Designing a nanobody against Stalk-specific protein B

How can a binder cover exposed hydrophobic side chains while also satisfying the charged and polar groups around them? This site on Stalk-specific protein B from Dictyostelium discoideum poses that problem, with tryptophan, valine and isoleucine lying among arginine, aspartate, asparagine and serine.

The target sequence is SFPYQCGPYSCQFGQVCRIDNGVSNCIPINDCHEVSLSTKVVGTWVDGSRGNKRFTQYDITITNNLNTNIKQIYIATDYTLRLRDHSNNSIWNVNLLPNGILTLPSYQPSINAHASFTFGLIIEGTQPANLNVLSVSF

The starting nanobody is EVQLLESGGGEVQPGGSLRLSCAASGFTISRYLMSWYRQAPGKQREWVSEIFPNGNTNYAESVKGRFTISRDNAKNTLYLQMSSLRAEDTAVYYCAKIGYEEDEDGDTHWGQGTLVTVKP

Backbone model:
Amino acid sequence: SFPYQCGPYSCQFGQVCRIDNGVSNCIPINDCHEVSLSTKVVGTWVDGSRGNKRFTQYDITITNNLNTNIKQIYIATDYTLRLRDHSNNSIWNVNLLPNGILTLPSYQPSINAHASFTFGLIIEGTQPANLNVLSVSF
Amino acid sequence: EVQLLESGGGEVQPGGSLRLSCAASGFTISRYLMSWYRQAPGKQREWVSEIFPNGNTNYAESVKGRFTISRDNAKNTLYLQMSSLRAEDTAVYYCAKIGYEEDEDGDTHWGQGTLVTVKP
């Protein structure tokens, strides 16, 4: 949701809260090269036990493009996050907060420099969910 | 030919344990989403657990912490370790190879099932 509080600043729609060793800036999302999100289809199937609904599994990979660790990332979701069964059992290896924001799970405190972190989800249909970086701290 | 053969079902007391096996042939289980489902008398078949090609697992809330899905790739066999069994776990348990539409064989394949009865 927006505006998003980013230290003393309020980031507007289309901006990311970039926090560099405690120094906050709102930057345009197209300028946020520190982190990349990518989506890969793992597979698509029809489930007869769920009313012949079609589901697609995706792997979502967060890539740290920095020479330092990412210590925190928040990723916005919206109505396109059509989780199978409307259930947290359909998203894993990531922490889905009650407000619909994704963040690193407690067992993954950071993403090392130039490393990636992958989480998974099962969505009804074949359209990927919209996922947008809200903030990145390093 | 894809075949799935479940075994290990039986009668057990509440709080007891069982290990279900699903011997697979005609495909390599580590390449597919493999699932356990169950169907209690008079109820719809319900998803229980799954294991993905990368080894990640997921569980229905009703079994989380009590059931463990696993596989032995060398034996091409899927397992479901069930513990702390309750009367509501009574069902026929089915192993499934989920058919990805992206593959040549995009059909989901089911075993014949194995009955688990938890005595009251």
């Amino acid at each position: 949701s927006f505006p998003y509080q980013c230290g003393p600043y309020s980031c507007q729609f289309g901006q990311v809260c970039r926090i560099d060793n405690g120094v906050s800036n709102c930057i345009p999302i197209n300028d946020c090269h520190e982190v990349s999100l990518s989506t890969k289809v793992v597979g698509t199937w029809v489930d007869g036990s769920r009313g012949n609904k079609r589901f697609t599994q995706y792997d979502i990979t967060i890539t740290n493009n920095l020479n330092t660790n990412i210590k925190q990332i928040y990723i916005a979701t919206d109505y396109t996050l059509r989780l199978r069964d409307h259930s947290n059992n359909s998203i894993w290896n990531v922490n889905l907060l009650p407000n619909g924001i994704l963040t690193l799970p407690s067992y993954q405190p950071s993403i090392n420099a130039h490393a990636s972190f992958t989480f998974g989800l099962i969505i009804e249909g074949t359209q990927p969910a919209n996922l947008n970086v809200l903030s990145v701290s390093f | 030919e894809v075949q799935l053969l479940e075994s290990g079902g039986g009668e057990v007391q509440p709080g007891g344990s069982l290990r279900l096996s699903c011997a697979a042939s005609g495909f390599t289980i580590s390449r597919y989403l493999m699932s356990w489902y169950r169907q209690a008398p008079g109820k719809q078949r319900e998803w229980v657990s799954e294991i993905f090609p990368n080894g990640n697992t997921n569980y229905a809330e009703s079994v989380k912490g009590r059931f463990t899905i696993s596989r032995d790739n060398a034996k091409n066999t899927l397992y479901l370790q069930m513990s702390s069994l309750r009367a509501e776990d009574t069902a026929v348990y089915y192993c499934a190879k989920i058919g990805y539409e992206e593959d040549e064989d995009g059909d989901t394949h089911w075993g014949q099932g194995t009955l688990v009865t938890v005595k009251p």

All structures here are predicted, and every verdict on binding is computed from their interfaces rather than measured. Residues are numbered sequentially along each chain, without an antibody scheme. Each candidate makes substitutions in the baseline, the best nanobody so far.

What happens on changing leucine 33 to phenylalanine, where the CDR1 leucine rests against target Trp45? The candidate is predicted to bind far more weakly. No reliable pose emerges, so crowding by the larger ring is only a possible explanation.

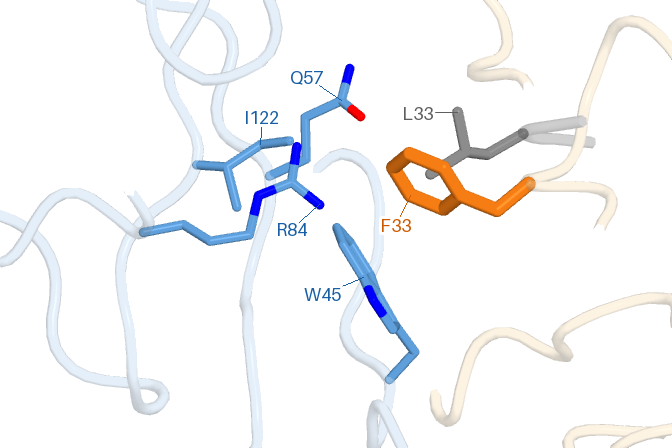
Leucine 33 to phenylalanine, with the old side chain gray, the new one orange, and target Trp45, Gln57, Arg84 and Ile122 blue. Throughout, dashed lines are the polar contacts of just the one model drawn; only those that persist from model to model count as bonds in the text.

How does tyrosine 100 to threonine fare, given that this CDR3 ring lies on target Gly43 and Trp45? It is a much poorer predicted binder, with no dependable placement. Glycine leaves a strand's backbone exposed to a flat ring, and short, branched threonine probably cannot cover that surface.

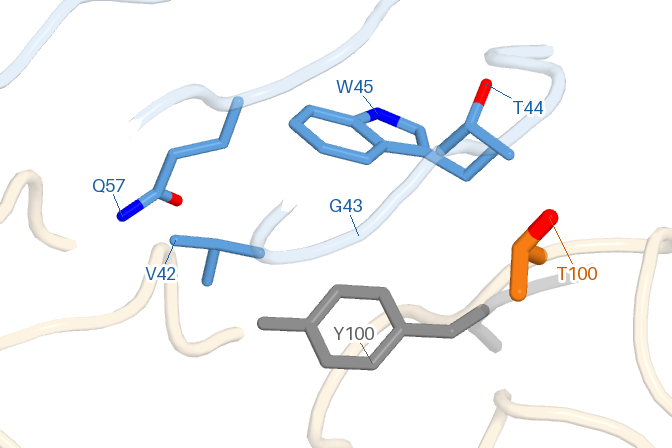
Tyrosine 100 to threonine, beside target Val42, Gly43 and Trp45.

What about tyrosine 100 to glutamine, at the same contact with target Gly43 and Trp45? This is expected to be a far weaker binder, and its pose is uncertain. Glutamine reaches farther than threonine, which suggests that length cannot replace the aromatic face.

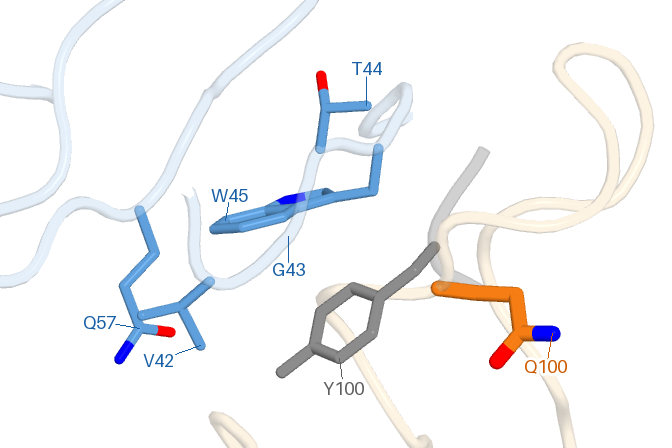
Tyrosine 100 to glutamine, beside target Gly43, Trp45 and Gln57.

Does changing threonine 108 to serine matter, when this CDR3 residue only grazes target Val46? The candidate is predicted to bind more weakly. It has no trustworthy pose, and so faint an original contact does not explain the cost of losing a methyl group.

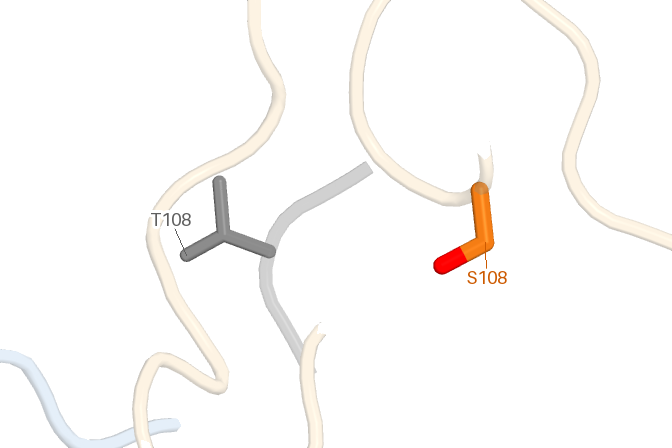
Threonine 108 to serine, with the old binder laid onto the new pose and no target residue close enough to draw.

What comes of combining glycine 99 to phenylalanine, tyrosine 100 to histidine and glutamate 102 to serine? In CDR3, Gly99 brushes target Thr44 and Trp45, Tyr100 covers target Gly43 and Trp45, and Glu102 lies against target Gly43 and hydrogen-bonds to Thr44. The result is a far poorer predicted binder that cannot be placed reliably. Losing Tyr100 may contribute, as before, but the effects cannot be separated.

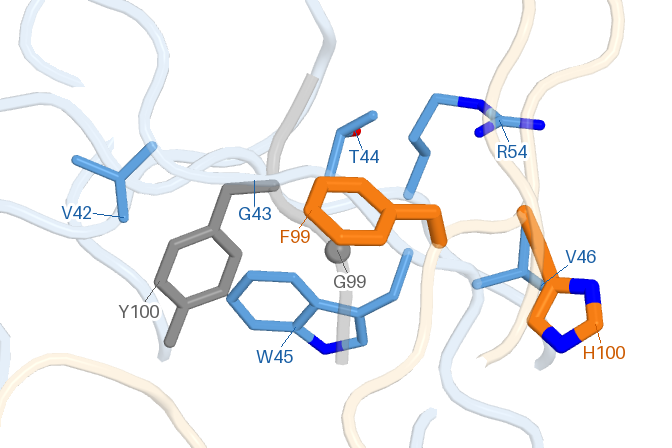
Tyrosine 100 to histidine and glycine 99 to phenylalanine near target Gly43, Thr44 and Trp45, with the old binder laid onto the new pose.

What about asparagine 54 to glycine, isoleucine 98 to proline and glutamate 102 to proline together? Asn54 in CDR2 skims target Asp59, Ile98 in CDR3 rests on target Trp45, and Glu102 contacts target Gly43 and Thr44. This candidate is predicted to bind far more tightly and becomes the baseline.

The pose shifts: Gly54 grazes target Trp92, Pro98 stays on target Trp45, and Pro102 makes no lasting contact. Binder Glu50 gains a salt bridge to target Arg50, and the backbone of binder Arg31 hydrogen-bonds to target Gln57, while binder Leu33 leaves Trp45. Proline restricts a backbone and glycine permits unusual turns, so reshaped loops may seat better, though no single substitution can take the credit.

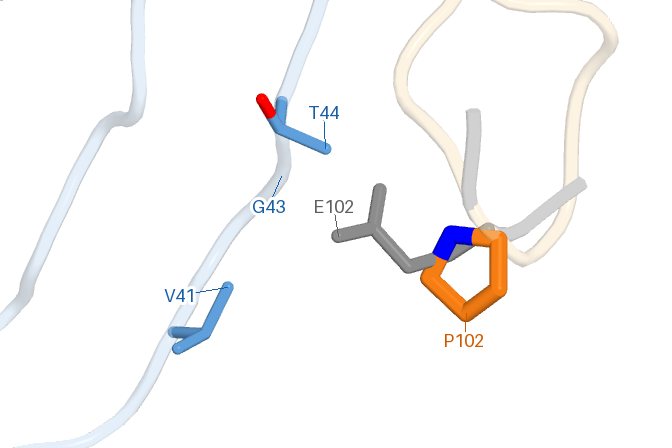
Glutamate 102 to proline, near target Val41, Gly43 and Thr44.

How does leucine 33 to phenylalanine fare in this pose, where the leucine sits against target Arg84 and Ile122? It is expected to be a much weaker binder. The ring keeps those partners and adds target Trp45, but binder Phe52 loses target Trp92 and binder Tyr37 loses its hydrogen bond to target Ser49. The extra bulk may disturb its neighbors.

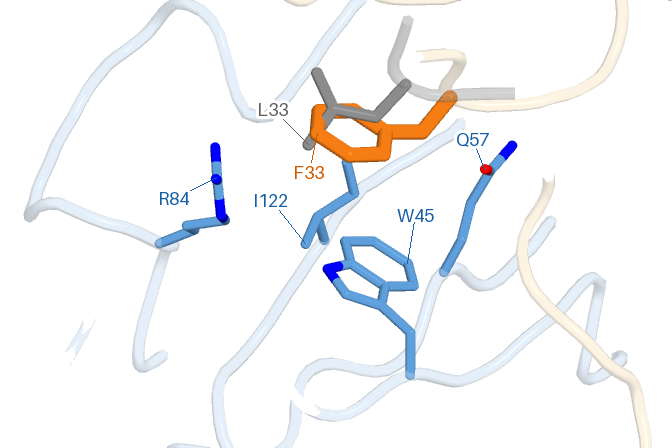
Leucine 33 to phenylalanine, among target Trp45, Gln57, Arg84 and Ile122.

What follows from phenylalanine 52 to tyrosine, where the CDR2 ring touches target Asn89, Ser90, Trp92 and Ile122? The candidate is a better predicted binder and is carried forward. Tyr52 hydrogen-bonds to target Arg84 and Ser90 while still lying against Asn89, Ser90 and Ile122. Its hydroxyl probably satisfies polar groups at the edge of a hydrophobic patch.

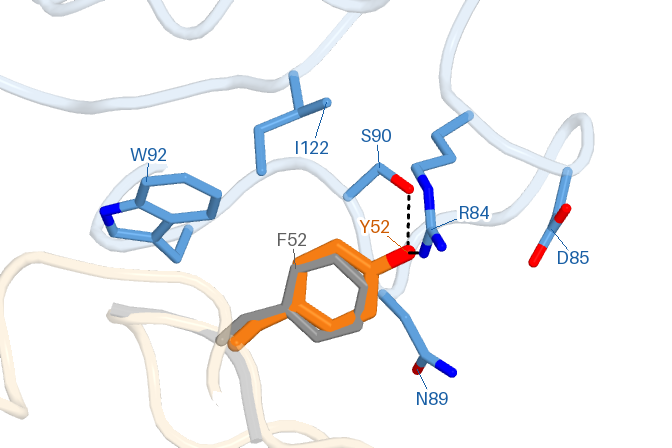
Phenylalanine 52 to tyrosine, among target Arg84, Asn89, Ser90 and Ile122.

What if tyrosine 52 to phenylalanine accompanies glycine 54 to asparagine and aspartate 105 to tyrosine? Tyr52 hydrogen-bonds to target Arg84 and Ser90, Gly54 brushes target Trp92, and Asp105 in CDR3 has no regular partner. Binding is predicted to be far weaker. In a shifted pose, Asn54 meets target Trp92 and Tyr105 reaches target Val41, Thr44 and Thr126. However, the Tyr52 hydrogen bonds vanish, as does binder Glu50's salt bridge to target Arg50, and the added contacts apparently do not compensate.

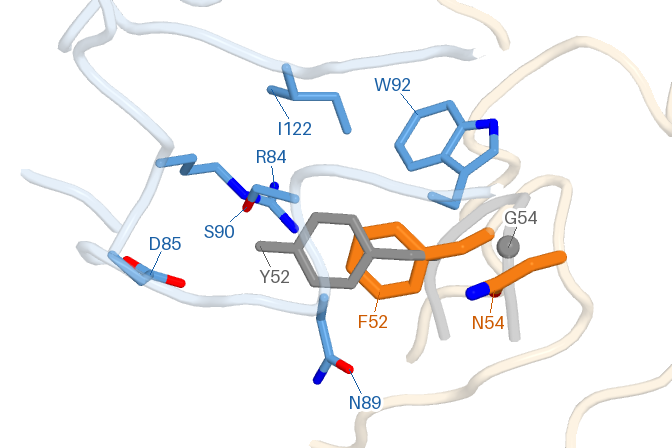
Tyrosine 52 to phenylalanine and glycine 54 to asparagine, near target Arg84, Ser90 and Trp92.

How do tyrosine 52 to phenylalanine, proline 98 to histidine and proline 102 to valine combine? Tyr52 engages target Arg84 and Ser90, Pro98 lies on target Trp45, and Pro102 lacks a steady contact. This is a poorer predicted binder. His98 keeps Trp45 and Val102 skims target Lys40 and Val41, while Phe52 packs without hydrogen bonds. The missing hydroxyl is a plausible cause, although the other substitutions may contribute.

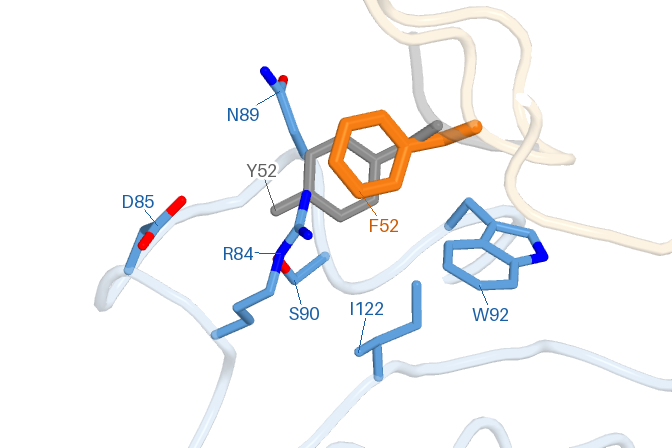
Tyrosine 52 to phenylalanine, beside target Arg84, Asn89, Ser90 and Ile122.

What does tyrosine 52 to glycine do, removing the side chain that meets target Arg84, Asn89, Ser90 and Ile122? The candidate is predicted to bind much more weakly. Gly52 scarcely reaches Asn89, the pose moves, and binder Glu50 parts from target Arg50. The ring probably both fills space and steadies CDR2.

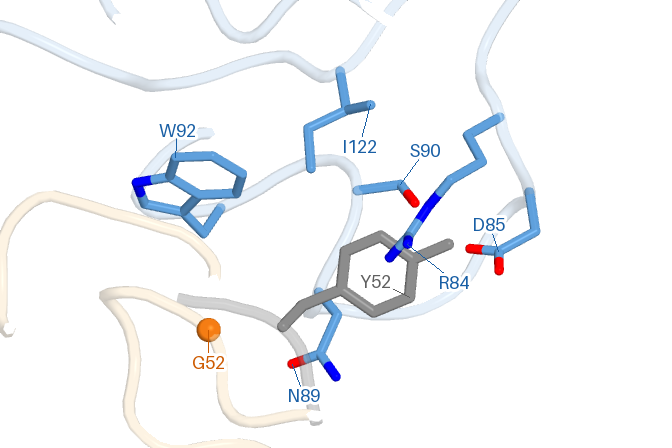
Tyrosine 52 to glycine, beside target Arg84, Asn89, Ser90 and Ile122.

What happens with proline 98 to tyrosine, at the contact with target Trp45? This is expected to be a slightly stronger binder, and it becomes the baseline. Tyr98 rests on the same tryptophan and gains no new partner. A broader aromatic surface may explain the small advantage.

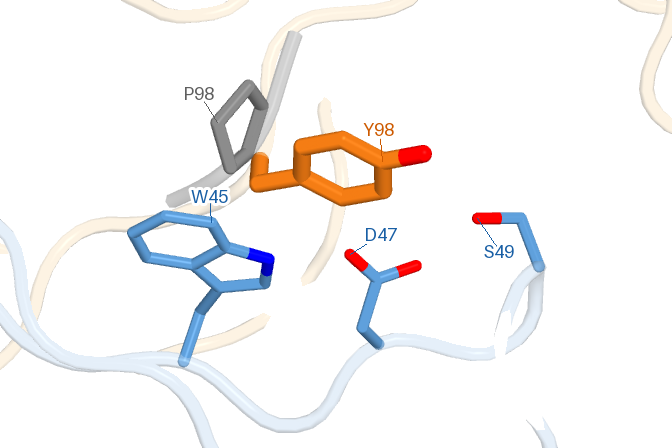
Proline 98 to tyrosine, near target Trp45, Asp47 and Ser49.

What results from glutamate 50 to glutamine, glycine 54 to threonine and tyrosine 98 to lysine? Glu50 in CDR2 forms salt bridges with target Arg50 and Arg84 near the like-charged Asp85, Gly54 grazes target Trp92, and Tyr98 covers target Trp45. The candidate is a far poorer predicted binder, without a credible pose. Neutralizing the glutamate and adding a positive charge may suit this arginine-bearing site badly, but none of the substitutions is tested alone.

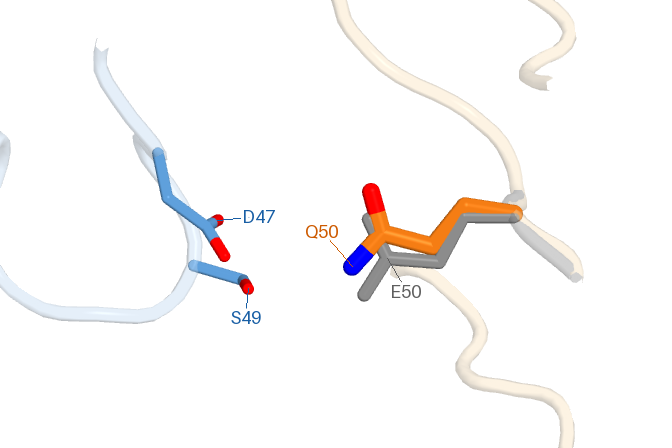
Glutamate 50 to glutamine near target Asp47 and Ser49, with the old binder laid onto the new pose.

Does asparagine 58 to serine matter, given this CDR2 residue's hydrogen bond to target Asn89? Predicted binding is about the same, and the baseline keeps asparagine. Ser58 only brushes target Arg50 and Asn89, while binder Trp47 gains contact with Arg50. Either the hydrogen bond is worth little or the new packing offsets it.

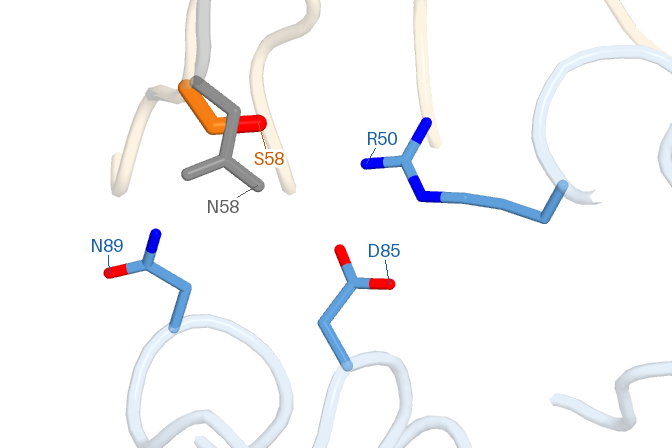
Asparagine 58 to serine, near target Arg50, Asp85 and Asn89.

How does arginine 31 to glutamine fare, where the CDR1 backbone hydrogen-bonds to target Gln57? Expected binding is essentially unchanged, so arginine stays. Gln31 makes the same backbone bond, which likely explains the tolerance.

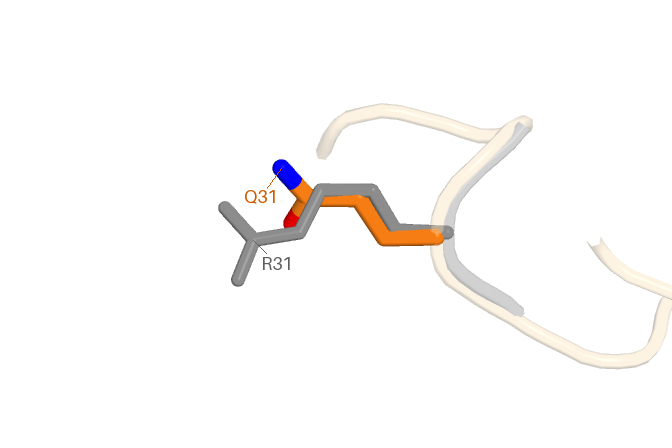
Arginine 31 to glutamine, with no target residue close enough to draw.

Which design comes out best overall? It carries phenylalanine 52 to tyrosine, asparagine 54 to glycine, isoleucine 98 to tyrosine and glutamate 102 to proline. Its interface is modelled with confidence, and it is predicted to bind far more tightly than the starting nanobody.

Its sequence is EVQLLESGGGEVQPGGSLRLSCAASGFTISRYLMSWYRQAPGKQREWVSEIYPGGNTNYAESVKGRFTISRDNAKNTLYLQMSSLRAEDTAVYYCAKYGYEPDEDGDTHWGQGTLVTVKP

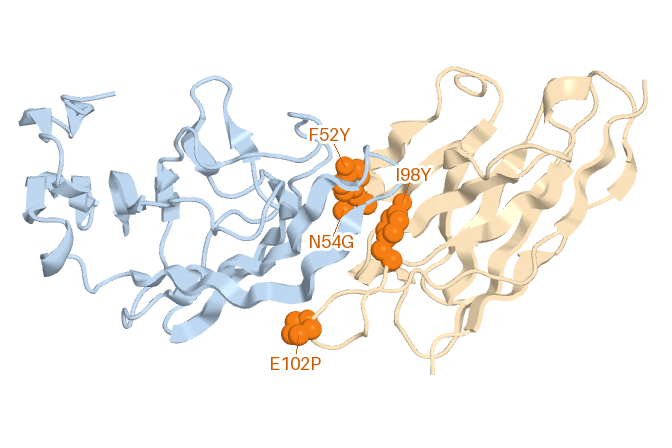
The final complex, with the target pale blue, the binder pale orange and the side chains that differ from the start as orange spheres.

What does this target want from a binder? Along its strands, the predictions favor tyrosine at binder position 100, covering target Val42, Gly43 and Trp45 and hydrogen-bonding to Gln57. They mildly prefer tyrosine to proline at binder position 98, against Trp45. Nearby, binder Glu101 pairs with the backbone of target Thr44 and forms a salt bridge with target Arg54.

At the target's loops, they favor a hydroxyl-bearing ring at binder position 52, reaching target Arg84 and Ser90, and probably an acid at binder position 50 for target Arg50 and Arg84. Binder Asn56, Thr57 and Asn58 hydrogen-bond to target Asn89, though serine is tolerated at 58. Binder Gly54 and Pro102 are supported only as part of a combination.

On the binder, the predictions argue against phenylalanine at 33, threonine or glutamine at 100, serine at 108, and removing the hydroxyl or ring at 52. Extra contacts need not improve predicted binding when they come at the expense of well-matched existing ones.